The target was a transposase IS200-like domain-containing protein from bacteria.

Target sequence: MKTRKTRYSVYNLNYHLVWIPKHRKPLLVGKIAQGLKELFKTSAKPKDVELLAVEIMPDYIHLFVSAPPRYSPSKLVNVFKGVSSRRLKEKYPELKHKIPNRLWTRTYYVTTAGKLTSETIKKYIQEQSLI

Starting minibinder sequence: MKSDEEKLEEMKRIEAEAKRREPSMSKEEFHEAFRRLLRLIQEAGSPAAAQLFIELSNFLFAAILAKNQ

This is the structural model for those sequences.
Amino acid sequence: MKTRKTRYSVYNLNYHLVWIPKHRKPLLVGKIAQGLKELFKTSAKPKDVELLAVEIMPDYIHLFVSAPPRYSPSKLVNVFKGVSSRRLKEKYPELKHKIPNRLWTRTYYVTTAGKLTSETIKKYIQEQSLI
Amino acid sequence: MKSDEEKLEEMKRIEAEAKRREPSMSKEEFHEAFRRLLRLIQEAGSPAAAQLFIELSNFLFAAILAKNQ
Repeated sequence: MKTRKTRYSVYNLNYHLVWIPKHRKPLLVGKIAQGLKELFKTSAKPKDVELLAVEIMPDYIHLFVSAPPRYSPSKLVNVFKGVSSRRLKEKYPELKHKIPNRLWTRTYYVTTAGKLTSETIKKYIQEQSLI
Repeated sequence: MKSDEEKLEEMKRIEAEAKRREPSMSKEEFHEAFRRLLRLIQEAGSPAAAQLFIELSNFLFAAILAKNQ
């Protein structure tokens, strides 16, 4: 048996991941917000990602995560976006009219604990499609 | 539409106010500060703005998480 699951606290990377609904609609409330929390939790567990905090505001998502170095921030965001976009309508069929086909923008924002290099900053700008 | 310089100055004002008022700010007020910050960075593309966004986001998020107790 491997004990590497506990090693994320020794050398894991901590990220603040932020993204928004399409057109920044303030729709992440009530059952939608609760369902998103559950979907993010179930998405994180099999990847050995710890959700240190989940903050769901009406118009943005902020996840604070501890993750193994094998997963890039963009991979993590794509997993969370994909699962939530697909499964939210399944979970709440009565809300299909409020949940757009494209729930999220393509962009996201990520920060790490600690100082970032100039090259890392350039990569963040590129990944957020800021031109 | 604000210039990149004006956006950066507004981000600095957000930082100064949040640091000054931190002991008395509610979690909701920190979220509102972050929401204003997020709007500015969506419109800005300079490296200076990206750097301040990262630093200020870390500060605001630490404050938000401290309120979760």

All structures and effects on binding described here were computed by a predictive model, not measured in a laboratory.

The first variant combined F34R and F53H. The binder's F34, in helix 2, lay against target V18 and Y60, and its F53, in helix 3, against target Y109. Per the model, binding moved sharply downward from the starting design, which remained the running best. The variant could not be placed reliably on the target. Putting charged or polar groups on this hydrophobic surface was probably costly, though neither replacement was tested alone.

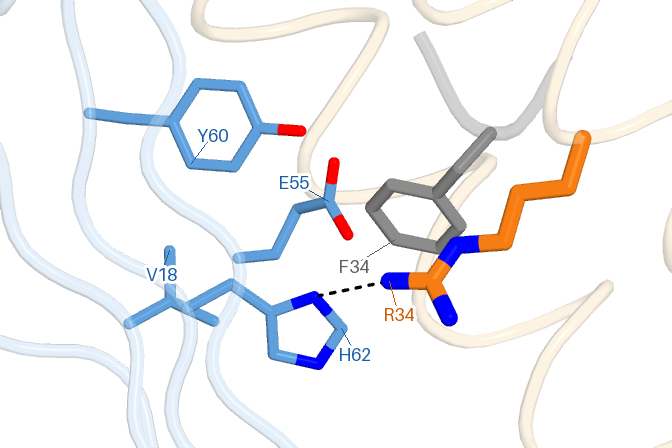
F34R with target V18, E55, Y60 and H62; the old side chain is gray, the new one orange and the target's residues blue. In every panel, a dashed line is a polar contact in that particular model; the text counts only contacts that most of the models share.

H31W replaced a helix 2 histidine that hydrogen-bonded to target E55 and Y60 and rested against E55 and M57. The likely effect was much weaker predicted binding, and it was dropped. No dependable binding mode emerged, perhaps because the indole was too bulky for this site.

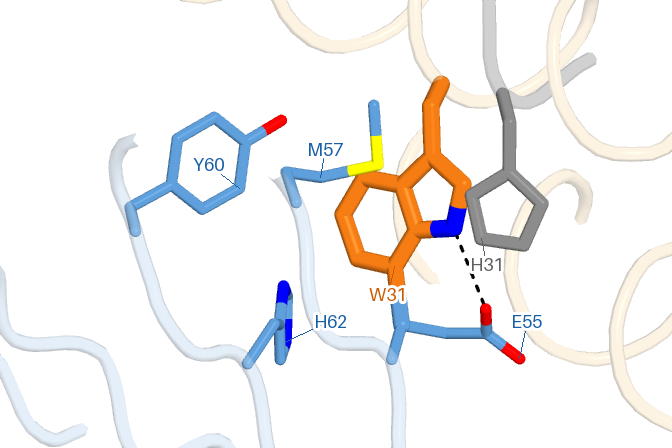
H31W beside target E55, M57, Y60 and H62.

Next came I41V in helix 2 and F61L in helix 3. I41 touched target Y109, while F61 covered the target's strand residues H16, V18 and H62. The variant was predicted to outperform the running best, and both replacements were carried forward. The smaller side chains kept the same partners. Binder I54 gained a backbone hydrogen bond with target T111 and binder L65 reached target H62, although binder H31, R35 and A50 lost contacts. Trimming bulk while staying hydrophobic may have let helix 3 settle better against the strands.

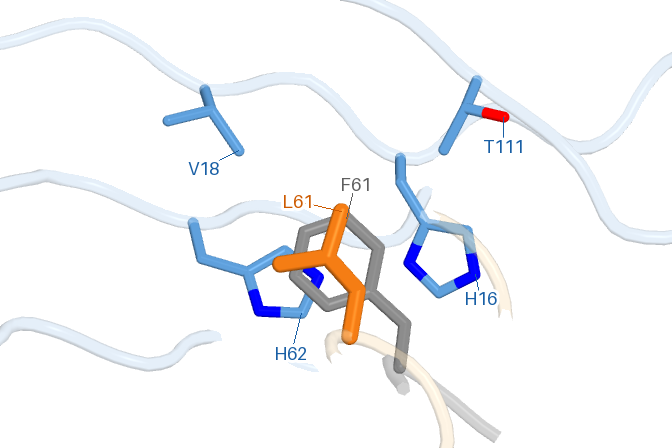
F61L with target H16, V18, H62 and T111.

P47V and L61T changed two helix 3 residues, the proline against target I125 and the leucine against target H16, V18 and H62. The pair was classed as strongly reducing predicted affinity and was discarded. Its placement was uncertain. Threonine, short and polar, probably covered the strands poorly, but losing the proline may also have mattered.

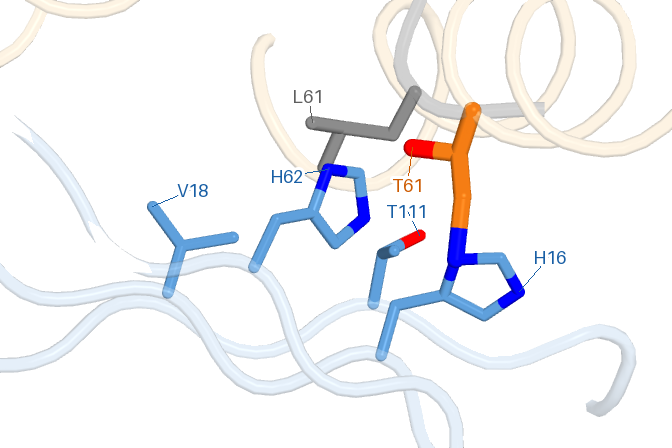
L61T with target H16, V18, H62 and T111.

L61H revisited that site, together with L65S a turn further along, where leucine lay on target A53, H62 and F64. Modelled binding fell far below the running best, and both leucines stayed. The model found no convincing arrangement of the complex. Making both positions polar plausibly broke up the hydrophobic face of helix 3.

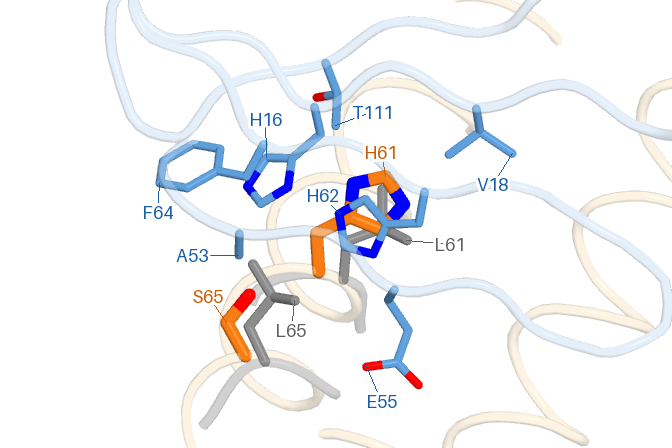
L61H and L65S laid onto the earlier design's pose, with target H16, V18, A53, H62 and F64.

In helix 2, F34H altered the ring against target V18 and Y60, and R39A removed an arginine touching the like-charged target R24. The expected effect was much weaker binding, so neither was kept. H34 retained V18 but lost Y60, A39 only grazed R24, and binder I54 lost its backbone hydrogen bond with target T111. Any relief of repulsion was apparently outweighed, most plausibly by the smaller, more polar ring at 34.

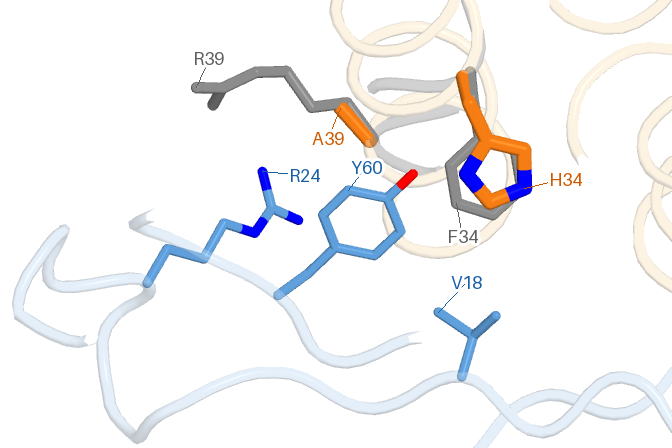
F34H and R39A with target V18, R24 and Y60.

H31I was paired with N58H. Binder H31 touched target M57 and hydrogen-bonded to Y60, while binder N58, in helix 3, lightly brushed target H16, T111, T112 and A113. In the prediction, this variant greatly underperformed the running best and was set aside. With no trustworthy pose, contacts could not explain the loss or assign it to either replacement.

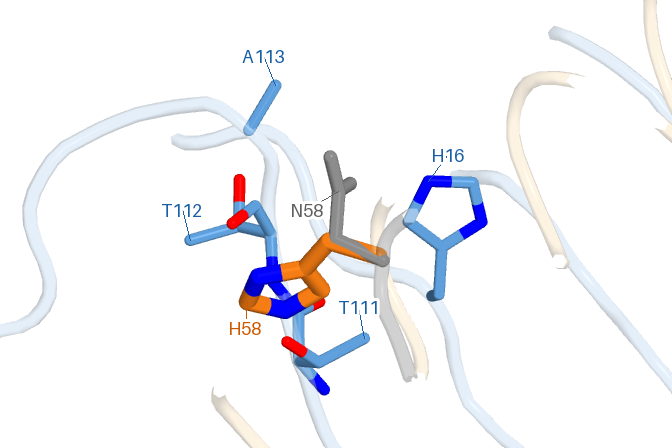
N58H laid onto the earlier design's pose, with target H16, T111, T112 and A113.

H31Q and N58T replaced the same histidine by target M57 and Y60 and the same asparagine by the target's T112–A113 loop. The computed classification was strongly affinity-reducing, and the running best stood. Again the binder's position was unresolved. Threonine's branched side chain suits helices poorly and may have fitted badly beside the loop, but its effect was not isolated.

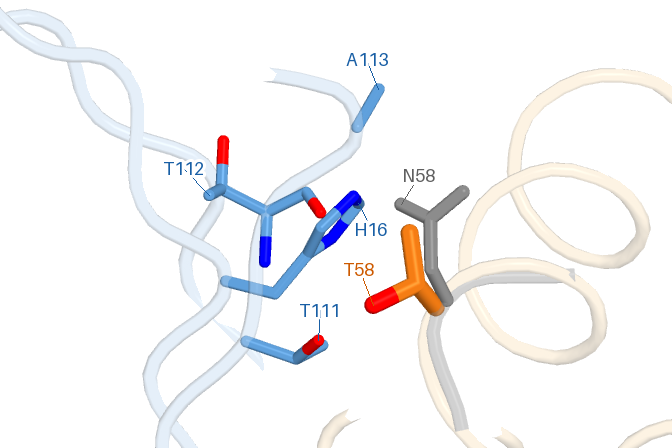
N58T laid onto the earlier design's pose, with target H16, T111, T112 and A113.

P47N and S57Q followed in helix 3, where the proline met target I125 and the serine scarcely reached target T111. Per the model, binding moved downward, and the pair was dropped. Q57 now rested on T111, but N47 had no stable partner, and binder I54 lost both its backbone bond with T111 and its contact with target Y124. Binder H31 and R35 regained contacts, which apparently did not offset the looser hold on the target's helix.

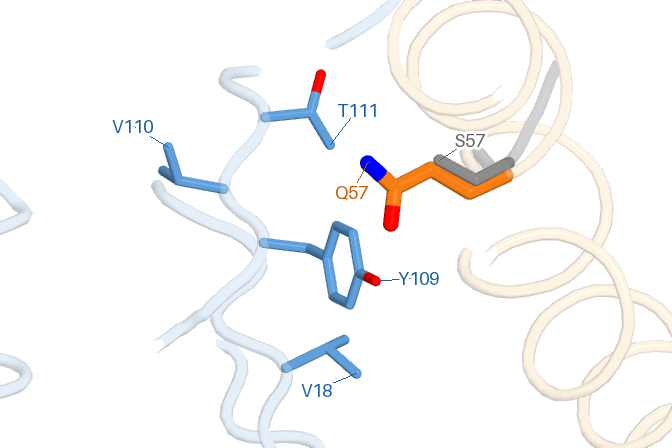
S57Q with target V18, Y109, V110 and T111.

F34V and P47I replaced the ring on target V18 and Y60 and the proline on target I125. Binding was expected to become much weaker, and neither was retained. The complex could not be modelled with confidence. Valine probably lacked the reach of phenylalanine, although isoleucine at the start of helix 3 could have shared the blame.

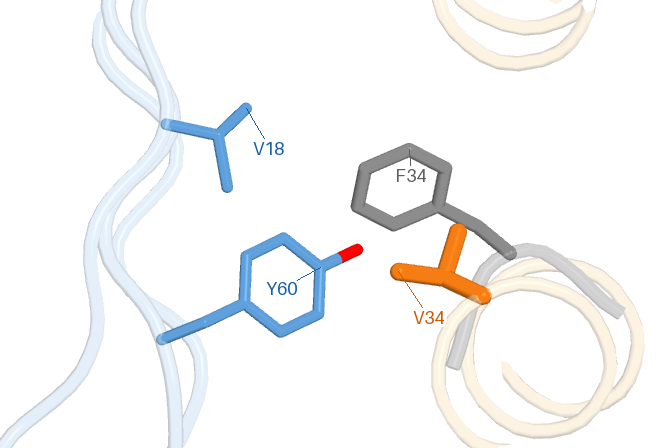
F34V laid onto the earlier design's pose, with target V18 and Y60.

F34W enlarged the ring against target V18 and Y60, while R35E reversed the charge of the arginine salt-bridged to target D59. As modelled, the binder fell far short of the running best and was discarded. No reliable pose was found. Glutamate would be expected to repel D59 and tryptophan may have crowded its site; either could have accounted for the result.

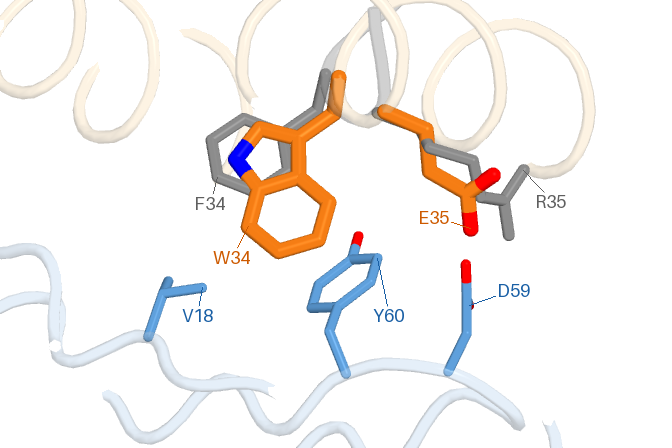
F34W and R35E laid onto the earlier design's pose, with target V18, D59 and Y60.

L38I changed a helix 2 leucine lying on target V18 and Y109, and A50W a helix 3 alanine that skimmed target Y124 and I125. The pair was classed as a large loss of predicted affinity and was not kept. I38 held Y109 but lost V18. W50 pressed on I125, while binder V41 lost Y109 and binder I54 lost Y124. The altered branching at 38, or a wedge effect from tryptophan, may have disturbed neighbouring packing.

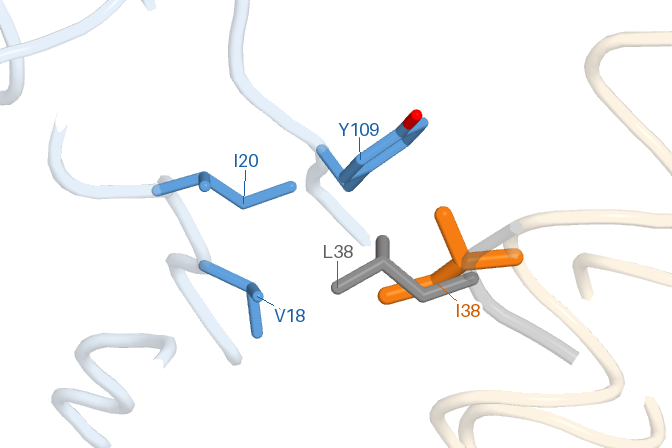
L38I with target V18, I20 and Y109.

I54V shortened a helix 3 residue that touched target I121 and Y124 and made a backbone hydrogen bond with T111. Predicted binding moved upward, and this became the running best. Valine kept the hydrogen bond and Y124 while giving up I121. No new contact explained the gain; a smaller side chain may simply have fitted more easily between the target's strand and helix.

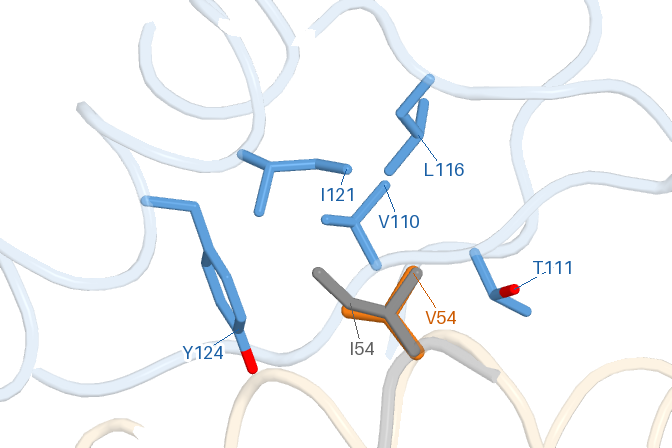
I54V with target T111, L116, I121 and Y124.

H31Q was then combined with N58G. Binder H31 still touched target M57 and bonded to Y60, and binder N58 now hydrogen-bonded to the backbone of target A113. The likely effect was weaker modelled binding, and the running best was unchanged. Q31 kept M57 without the Y60 bond, and G58 only grazed target T111 and T112. Glycine gave up the bond to the loop and may also have loosened helix 3.

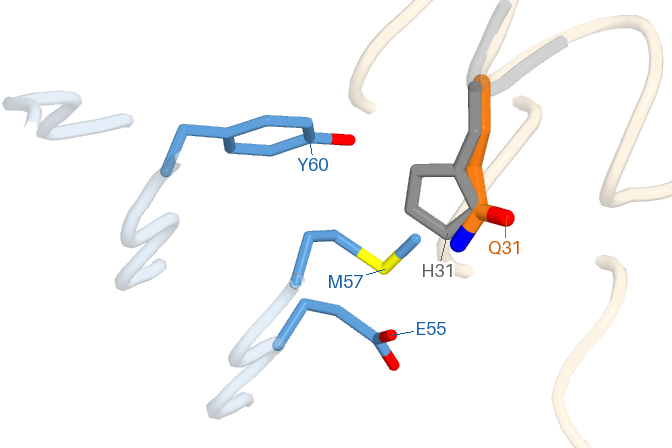
H31Q with target E55, M57 and Y60.

N58R alone replaced the asparagine bonded to the backbone of target A113. The variant was predicted to underperform the running best, so asparagine stayed. Arginine bonded to the backbone of target T112 instead, and binder V54 gained packing against T111, but binder L61 lost target V18. The longer side chain may have shifted helix 3 away from a more useful contact.

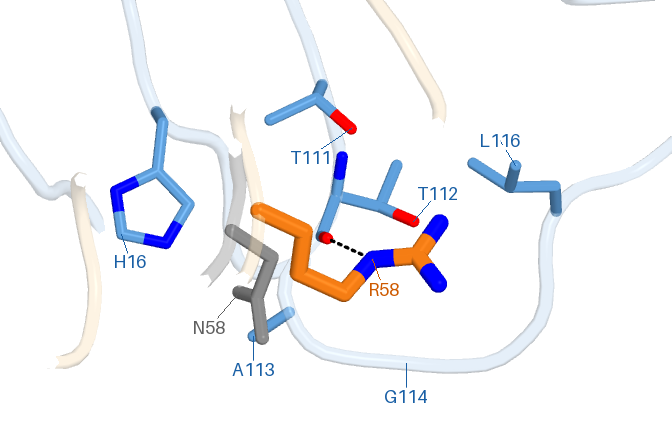
N58R with target H16, T111, T112 and A113.

H31Q was also paired with A62T. The histidine contacted target M57 and Y60, and the alanine, in helix 3, hardly reached target H16. The pair was classed as enhancing predicted affinity, and both replacements were kept. T62 hydrogen-bonded to H16, Q31 retained M57, and binder L38 and Q42 both gained contact with target I20. The new hydrogen bond was a plausible cause, but neither replacement was tested alone.

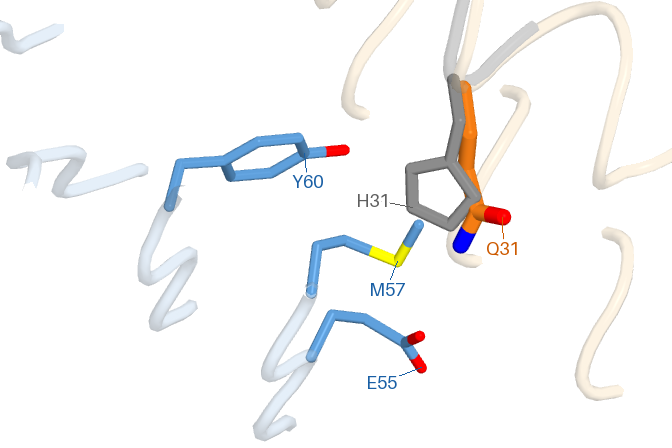
H31Q beside target E55, M57 and Y60.

That variant was the best overall. Carrying H31Q, I41V, I54V, F61L and A62T, it had a confidently modelled interface and was predicted to bind far better than the start.

Final sequence: MKSDEEKLEEMKRIEAEAKRREPSMSKEEFQEAFRRLLRLVQEAGSPAAAQLFVELSNFLLTAILAKNQ

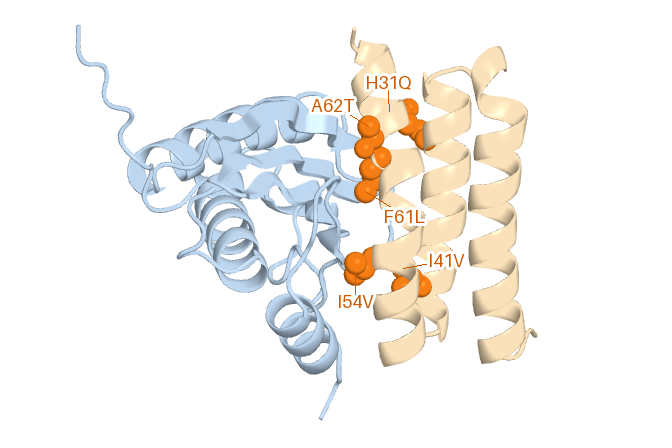
The final complex, with the target pale blue, the binder pale orange and side chains that differ from the start as orange spheres.

The predictions favored a closely fitted hydrophobic face across the target's strands. From the binder's helix 2, F34 covered target V18 and Y60, L38 spanned those residues plus I20 and Y109, and V41 met Y109. From helix 3, F53 also met target Y109, L61 covered H16, V18 and H62, and L65 extended the patch to F64. Compact binder residues suited the target's helix: P47 by I125, A50 by Q128 and V54 by Y124. Only I54V was shown to help on its own.

Around that core, the predictions favored polar binder residues with matching target partners: K27 and N68 for E55, R35 for D59, N58 for the A113 backbone and T62 for H16. Position 31 accommodated histidine or, alongside T62, glutamine. Tryptophan at 31 and arginine at 58 were each disfavored alone. The other warnings came from paired replacements and were less certain: exchanging F34, P47 or N58, making 53, 61 or 65 polar, reversing the charge at 35, and combining isoleucine at 38 with bulk at 50.